Mutating an antibody Fv against a Bacteroidota HTH cro/C1-type domain-containing protein

The starting design is an antibody Fv with a heavy chain (HC) and a light chain (LC): VH: QVQLTESGPGLVAPSQSLSITCTVSGFSLTERLVHWVRQPPGKGLEWLVVILPDGIAFYNSALKSRLSISKDNSKSQVFLKMNSLQTDDTAMYYCARGITMQYWGQGTTLTVSS VL: DIELTQSPATLSVTPGDSVSLSCRASQSVYPYLHWYQQKSHESPRLLIKYASMSVSGIPSRFSGSGSGTDFTLSINSVETEDFGMYFCQQSFFAPFTFGGGTKLEIK

Its target is an HTH cro/C1-type domain-containing protein from Bacteroidota: MKKEDLPQEPGALSRLTRELCYVKNEDGKYETALSKGWDIKKEALDSAWVEVNDRVEEARKAVANGEKSPVYYFMELNLMDLAVLSGYTGFFVFFIKRHLKPSVFSSLSDKKLEKYAKAFDITVDELKNFKG

In silico complex, binder last:
């Protein structure tokens, strides 16, 4: 798949419409309910969104406890996995994984922080100052 | 510096069409989404539509049959068209940038009156 | 559509008071709930995003809290420039509805 074939804001798009719902498949990954073309019970859709919201809250706590950097929280908030975030920022996944550590994050240059802030549609100050 | 500026006809007769333009600067329409929101005089805010960087749009279902949105990335312009105008379409029309609508234009007033 | 109910409709206070504005959603939207201020003849101004996240350039006296369906905007020690309309808005599902607003006015 070429980079130009990727959606510009894939995670954000899925939150903008009731017609696109993520459901967890048997591999533990999310896929849209509309792509299945089937009846989806409200309970199944509500359960998938509860799981997403739980992950966002756990990520917030991890940042507040000093266990993860703000990058980890904003990934979960924006429904981005490492591959998607790599596409938006241009960082290889290996480096993004390192940036999830608070000590590594605190030493990132403003130039690198700008790439994350742009991907998450926030300011560098908002990214740097997020404490959970 | 991010800026958005709305422009439109100001006054139109009922049954005619609205065409308003949001001109943006300080960011690329290939990277950021733009919303349209309206506010009737003395009333609350009503979300209308969003257009995404790739051109996909999502409409308020109550107005979908009358709305269309498009953009010209090279001119940094977003266009809102609304058909079959009625007097209750009288409002201030805003464009706003971003998932959380952090940046707003100053708005343009539309009056629908015979 | 997700309905957002704001209360009270009007809140009359003296500068220096601390206040709380309520927003209740018809279904869970946490953390995708945002707060805006709008003064007469001005565009809305984003105050708080994602329920409780600070926005650059917004005074620290504004804070947000809440989860599930119940959300609160708190203003610690209201200043004279704070009078105006306050709206909550959800970005959980389209249409991305706004609440009806709370008017904060001088007593």
């Amino acid at each position: 798949m070429k980079k130009e074939d990727l959606p510009q804001e894939p995670g954000a798009l899925s939150r903008l419409t009731r017609e696109l719902c993520y459901v967890k498949n048997e591999d533990g990954k999310y896929e849209t309910a509309l792509s299945k073309g089937w009846d989806i019970k409200k309970e199944a859709l509500d359960s998938a969104w509860v799981e997403v919201n739980d992950r966002v809250e756990e990520a917030r706590k991890a940042v507040a406890n000093g266990e993860k950097s703000p990058v980890y929280y904003f990934m979960e908030l924006n429904l981005m996995d490492l591959a998607v975030l790599s596409g938006y920022t241009g960082f290889f996944v290996f480096f993004i994984k390192r940036h999830l550590k608070p000590s590594v994050f605190s030493s990132l240059s403003d130039k690198k922080l700008e790439k994350y802030a742009k991907a998450f549609d926030i300011t560098v100050d908002e990214l740097k100052n997020f404490k959970g | 510096q991010v800026q958005l500026t709305e422009s439109g006809p100001g006054l139109v007769a009922p049954s005619q069409s609205l065409s308003i333009t949001c001109t943006v600067s300080g960011f690329s329409l290939t990277e950021r989404l733009v919303h349209w929101v309206r506010q009737p005089p003395g009333k609350g805010l009503e979300w209308l539509v969003v257009i995404l960087p790739d051109g996909i749009a999502f409409y308020n279902s109550a107005l979908k049959s009358r709305l269309s949105i498009s953009k010209d990335n090279s001119k940094s312009q977003v266009f809102l068209k609304m058909n079959s105008l009625q007097t209750d379409d009288t409002a201030m029309y805003y464009c706003a940038r971003g998932i959380t609508m952090q940046y707003w234009g100053q708005g343009t007033t539309l009056t629908v009156s015979s | 559509d997700i309905e957002l109910t704001q209360s009270p409709a009007t809140l009359s206070v003296t500068p220096g008071d601390s206040v709380s504005l309520s927003c209740r959603a018809s279904q869970s939207v946490y953390p995708y709930l945002h707060w805006y201020q709008q003064k007469s003849h001005e565009s809305p101004r984003l105050l708080i995003k994602y329920a409780s996240m600070s926005v650059s350039g917004i005074p620290s006296r504004f804070s947000g809290s809440g989860s599930g369906t119940d959300f609160t905007l708190s203003i610690n020690s209201v200043e004279t420039e704070d009078f105006g309309m306050y709206f909550c808005q959800q970005s959980f599902f389209a249409p991305f509805t706004f609440g009806g607003g709370t008017k904060l006015e001088i007593k």

All structures and outcomes here come from a computer model and remain untested by experiment. Numbering runs sequentially along each chain, and residues without an HC or LC label belong to the target.

At the start, HC Glu31 forms a salt bridge with Lys118, while HC Arg32 and HC Arg97 pair with Asp121. Aromatic LC residues rest against Leu16, Trp49 and Leu77, and LC Lys49 and LC Ser56 hold Glu126.

1. What happens with LC Y32F and LC S91V? LC Tyr32 lies against Leu77 and hydrogen-bonds to its backbone; LC Ser91 has no steady contact. Result: Predicted binding is much weaker. LC Phe32 touches Ala12, Trp49 and Leu77 but lacks the hydroxyl for that bond, LC Val91 makes no lasting contact, and the HC Glu31 salt bridge disappears. The missing hydroxyl may matter, though either mutation could be responsible.

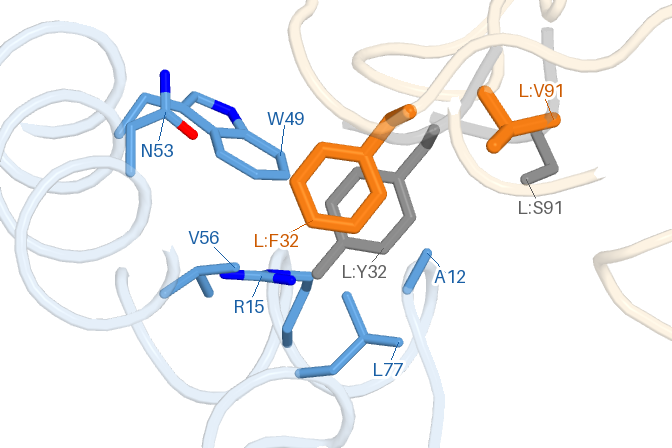
LC Y32F and LC S91V near Ala12, Trp49 and Leu77, with old side chains gray, new ones orange and target residues blue. Throughout, dashed lines are the polar contacts of just the one model drawn; the text counts only contacts that most of the models share.

2. How do LC S54R and LC F96Y fare? LC Ser54 grazes Glu126, and LC Phe96 rests on Leu16. Result: Predicted binding is about the same, so the starting design stays. The arginine forms no salt bridge with Glu126, and the tyrosine keeps the Leu16 contact. Packing gained and lost elsewhere may cancel out.

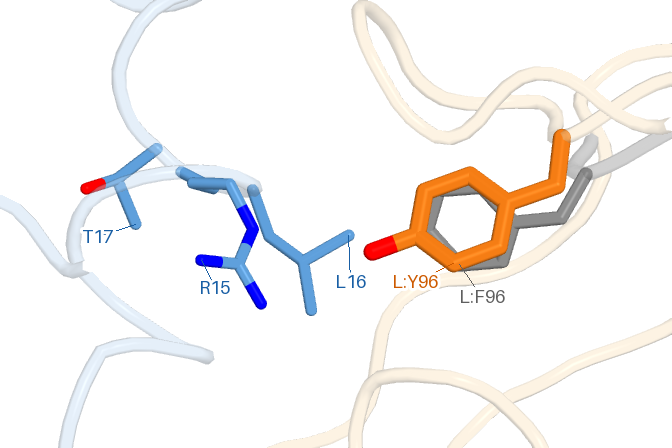
LC F96Y beside Arg15, Leu16 and Thr17.

3. What about HC R32Y with HC I99K? HC Arg32 packs against Lys118 and Asp121, bonding to the backbone of the first and pairing with the charge of the second. HC Ile99 only brushes Asn78 and Asp121. Result: Predicted binding is stronger, and this variant becomes the best design so far. The pose shifts. HC Tyr32 keeps the packing without the polar bonds, while HC Lys99 hydrogen-bonds to Asn78 and, through its backbone, to Asp121. Lysine plausibly suits this polar patch better than isoleucine, but neither mutation is tested alone.

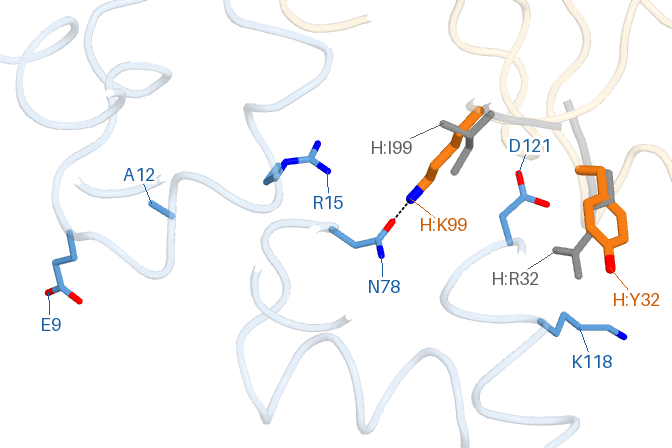
HC I99K and HC R32Y near Asn78, Lys118 and Asp121.

4. What comes of HC G98N and LC Y30I? HC Gly98 hardly meets Asp121; LC Tyr30 hydrogen-bonds to Glu57 and, through its backbone, to Asn53. Result: The pair weakens predicted binding. HC Asn98 bonds to and packs against Asp121, but the pose moves, HC Tyr32 loses that residue, and LC Ile30 merely skims Asn53. The new bond apparently cannot offset these losses.

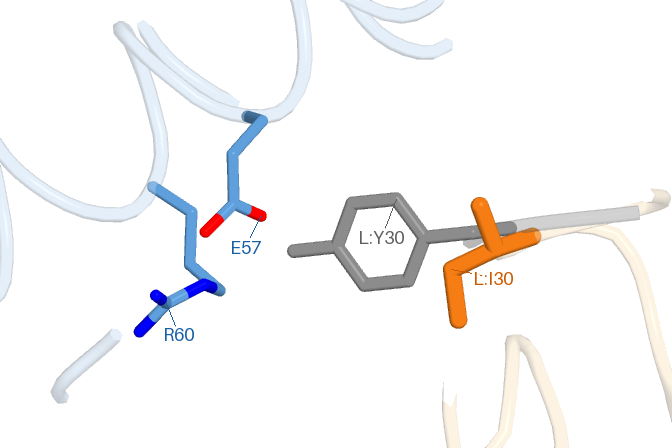
LC Y30I with Glu57 and Arg60.

5. What does HC L33R do? HC Leu33 has no steady contact with the target. Result: Predicted binding strengthens, and the mutation is carried forward. HC Arg33 forms a salt bridge with Glu9 and a hydrogen bond to the Gln8 backbone, while the pose adjusts and HC Phe58 meets Lys3. The long, positive side chain probably helps by reaching an acidic loop that leucine could not engage.

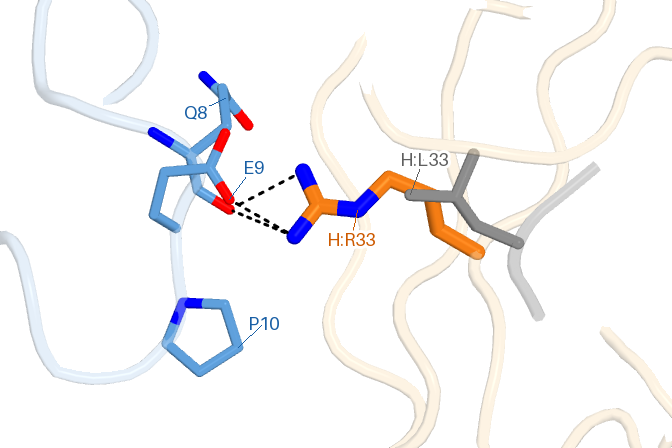
HC L33R beside Gln8, Glu9 and Pro10.

6. Does LC F93I make a difference? LC Phe93 sits against Asp5 and Trp49. Result: Predicted binding hardly changes, and the mutation is not kept. Isoleucine touches the same residues, suggesting that an aromatic ring is optional here.

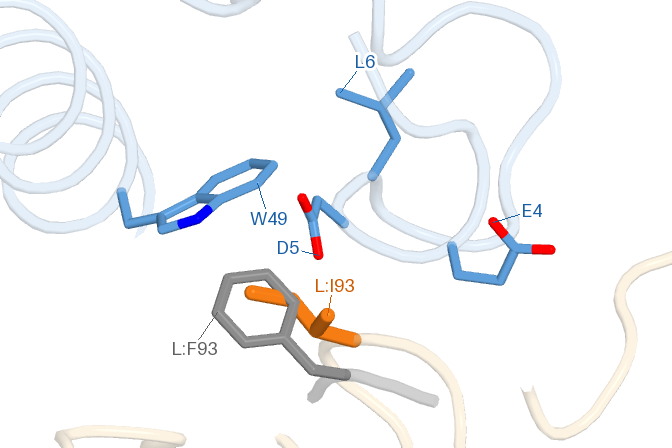
LC F93I with Asp5 and Trp49.

7. And LC F92L, one position along? LC Phe92 leans on Trp49. Result: Predicted binding holds level, leaving the best design so far in place. Leucine also covers Trp49, so a sizeable hydrophobic side chain seems sufficient.

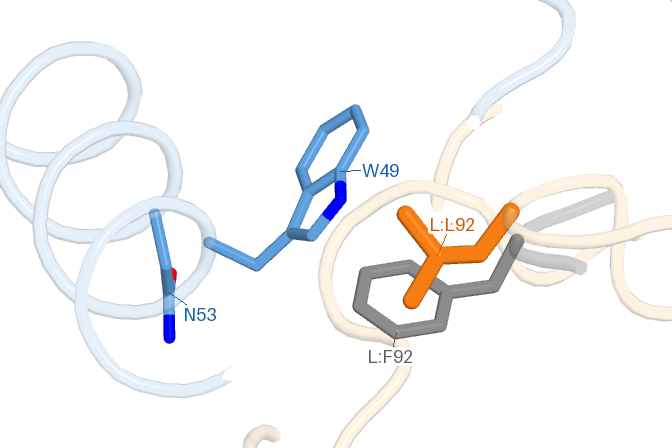
LC F92L near Trp49 and Asn53.

8. What is the effect of LC F96K? In the current pose, LC Phe96 packs against Gln8. Result: Predicted binding is essentially unchanged, and the phenylalanine stays. Lysine scarcely reaches Gln8, but HC Trp47 now does, which may compensate; HC Phe58 loses Lys3.

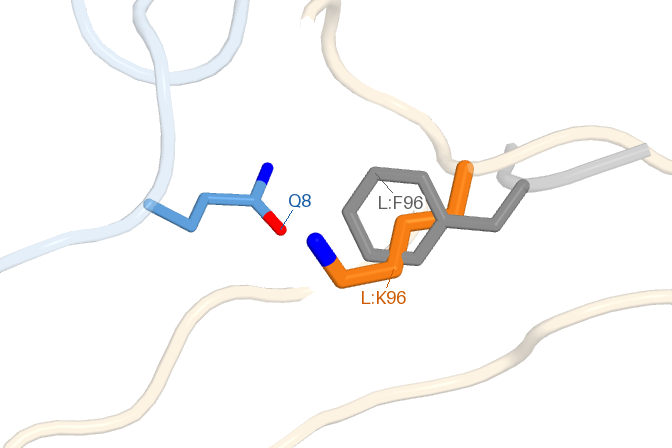
LC F96K next to Gln8.

9. Does HC E31D matter? HC Glu31 lies along Lys118 and forms a salt bridge with it. Result: Predicted binding stays much as it was, so the glutamate remains. Aspartate preserves both interactions, probably because the flexible lysine can meet a shorter acid.

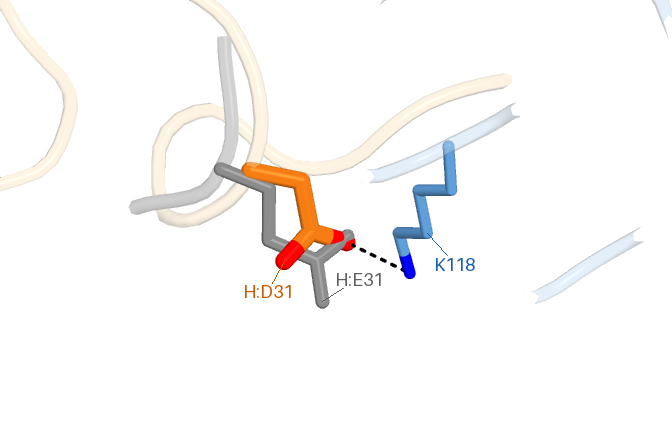
HC E31D beside Lys118.

10. What if HC E31D and LC F92L are combined? The original residues contact Lys118 and Trp49, respectively. Result: No clear change in predicted binding follows, and neither is adopted. The salt bridge and packing survive, as they do with each mutation alone.

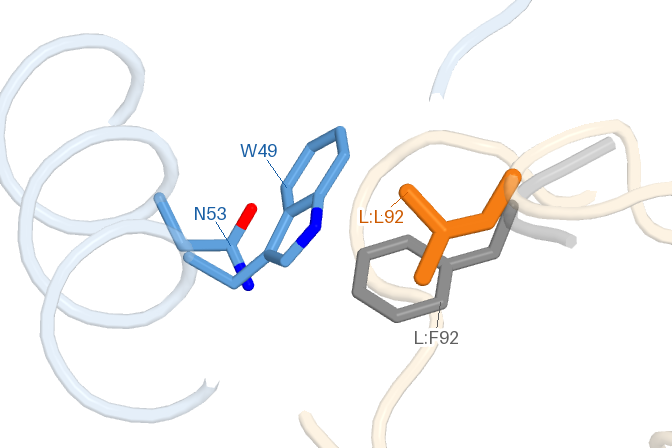
LC F92L with Trp49 and Asn53.

11. How does a variant with HC E31S, HC L52G, LC P31G and LC V55P compare? HC Glu31 pairs with Lys118, and LC Pro31 rests on Val56. HC Leu52 and LC Val55 lightly touch Gln8 and Glu126, respectively. Result: Predicted binding is weaker. Serine offers Lys118 a hydrogen bond in place of the salt bridge, neither glycine holds a contact, and LC Pro55 still only grazes Glu126. The pose shifts, and LC Tyr30 trades its hydrogen bonds for packing on Asn53. Lost charge pairing and looser loops could both contribute.

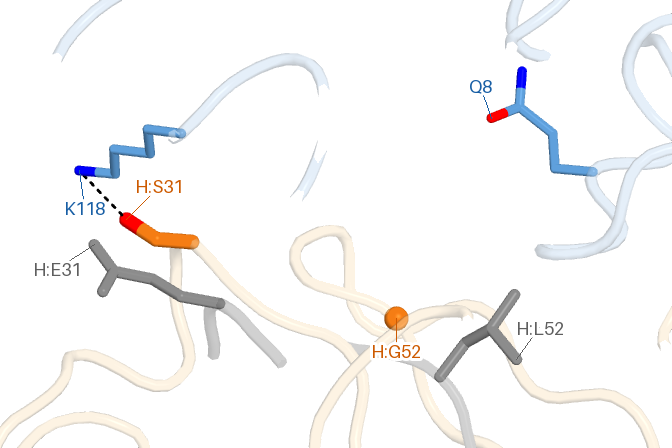
HC E31S and HC L52G with Gln8 and Lys118.

12. What follows from LC P31V, LC L33F, LC F93I and LC A94Y? LC Pro31 touches Val56, LC Phe93 touches Asp5 and Trp49, and LC Ala94 touches Glu4; LC Leu33 has no steady contact. Result: Stronger binding is predicted, and all four enter the best design so far. LC Tyr94 packs against Pro7, which LC Ile93 just brushes. LC Val31 skims Asn53 and Leu77, and LC Phe33 stays clear of the target. LC Tyr30 exchanges its hydrogen bonds for packing on Trp49 and Asn53. Aromatic rings often sit well against proline, so LC Tyr94 may help, but its share is unknown. LC F93I alone made little difference earlier.

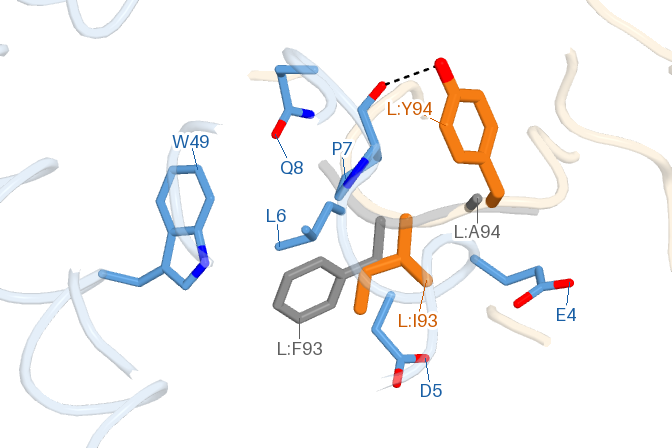
LC F93I and LC A94Y near Glu4, Asp5, Pro7 and Trp49.

13. Where do HC F58L and LC Y30F lead? HC Phe58 now rests on Pro10, and LC Tyr30 on Trp49 and Asn53. Result: Predicted binding is comparable, and the pair is set aside. HC Leu58 loses its contact and LC Ser56 stops packing on Glu126, while LC Phe30 keeps both partners and adds Val50. In this pose, the hydroxyl at LC position 30 seems dispensable.

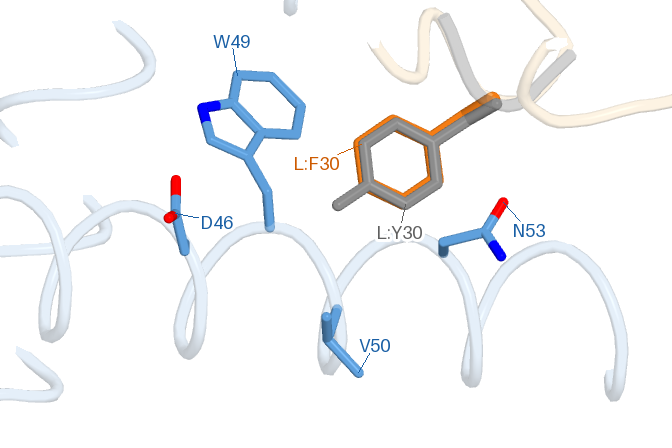
LC Y30F beside Trp49, Val50 and Asn53.

14. What do HC Y32H and LC S91V bring? HC Tyr32 covers Lys118 and Asp121, and the backbone of LC Ser91 now hydrogen-bonds to Gln8. Result: The model predicts weaker binding. The smaller histidine only just reaches Asp121, and LC Val91 has no steady contact, perhaps because its branched side chain disturbs the loop. Both variants containing LC S91V fare worse, though each carries another mutation.

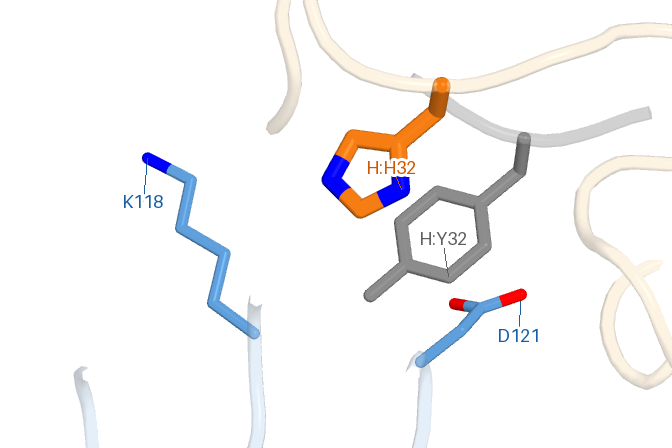
HC Y32H with Lys118 and Asp121.

15. How about HC A57N with LC Y30V? HC Ala57 makes no steady contact, while LC Tyr30 lies against Trp49 and Asn53. Result: Predicted binding weakens. HC Asn57 finds no partner, and LC Val30 retains only Asn53. The pose shifts, LC Tyr32 also loses Trp49, and LC Ser56 stops packing on Glu126. Valine may be too short to replace the ring, although the asparagine's role is not isolated.

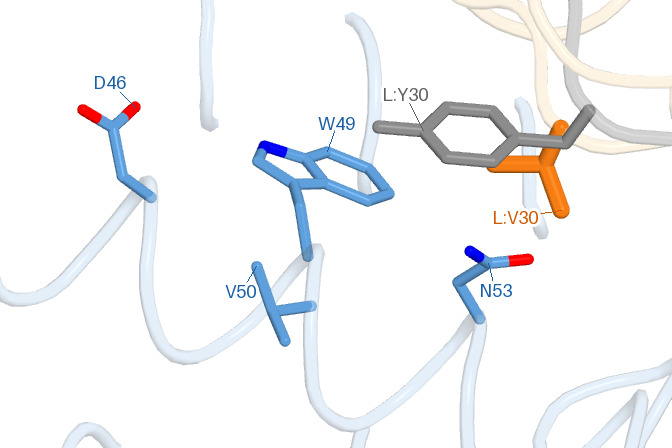
LC Y30V near Trp49, Val50 and Asn53.

The best design overall is variant 12, carrying HC R32Y, L33R and I99K with LC P31V, L33F, F93I and A94Y. Its predicted binding is much stronger than the starting design's, and its interface is modelled with confidence: VH: QVQLTESGPGLVAPSQSLSITCTVSGFSLTEYRVHWVRQPPGKGLEWLVVILPDGIAFYNSALKSRLSISKDNSKSQVFLKMNSLQTDDTAMYYCARGKTMQYWGQGTTLTVSS VL: DIELTQSPATLSVTPGDSVSLSCRASQSVYVYFHWYQQKSHESPRLLIKYASMSVSGIPSRFSGSGSGTDFTLSINSVETEDFGMYFCQQSFIYPFTFGGGTKLEIK

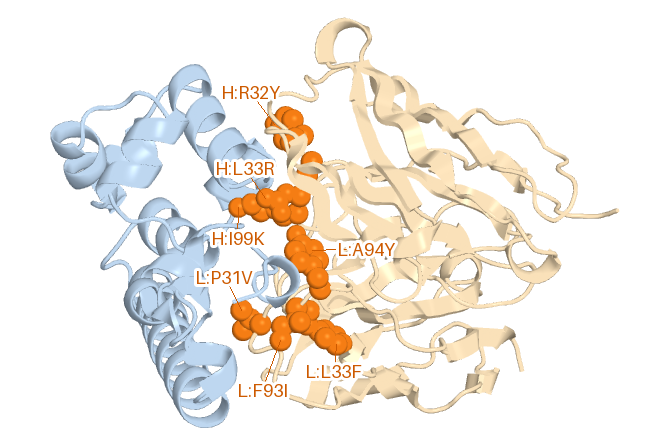
The whole final complex, with the target pale blue, the binder pale orange and side chains that differ from the start as orange spheres.

What does this target want from a binder? The predictions favor complementary charges: arginine at HC 33 for Glu9, the only gain traced to a single mutation, and either acid at HC 31 for Lys118. HC Arg97 and LC Lys49 supply further salt bridges to Asp121 and Glu126, and LC Ser56 hydrogen-bonds to Thr123 and Glu126, though none of these three is varied. HC Tyr32 and HC Lys99 together suit the patch formed by Asn78, Lys118 and Asp121.

Around Trp49 and Leu77, the predictions favor hydrophobic bulk: an aromatic ring at LC 30, tyrosine at LC 32, and phenylalanine or leucine at LC 92. The final design also sets LC Tyr94 against Pro7, while LC 93 and LC 96 tolerate the substitutions tried. Changes to be wary of are isoleucine or valine at LC 30, valine at LC 91, phenylalanine at LC 32, histidine at HC 32 and loss of the acid at HC 31. Each accompanies weaker predicted binding, but always alongside other mutations.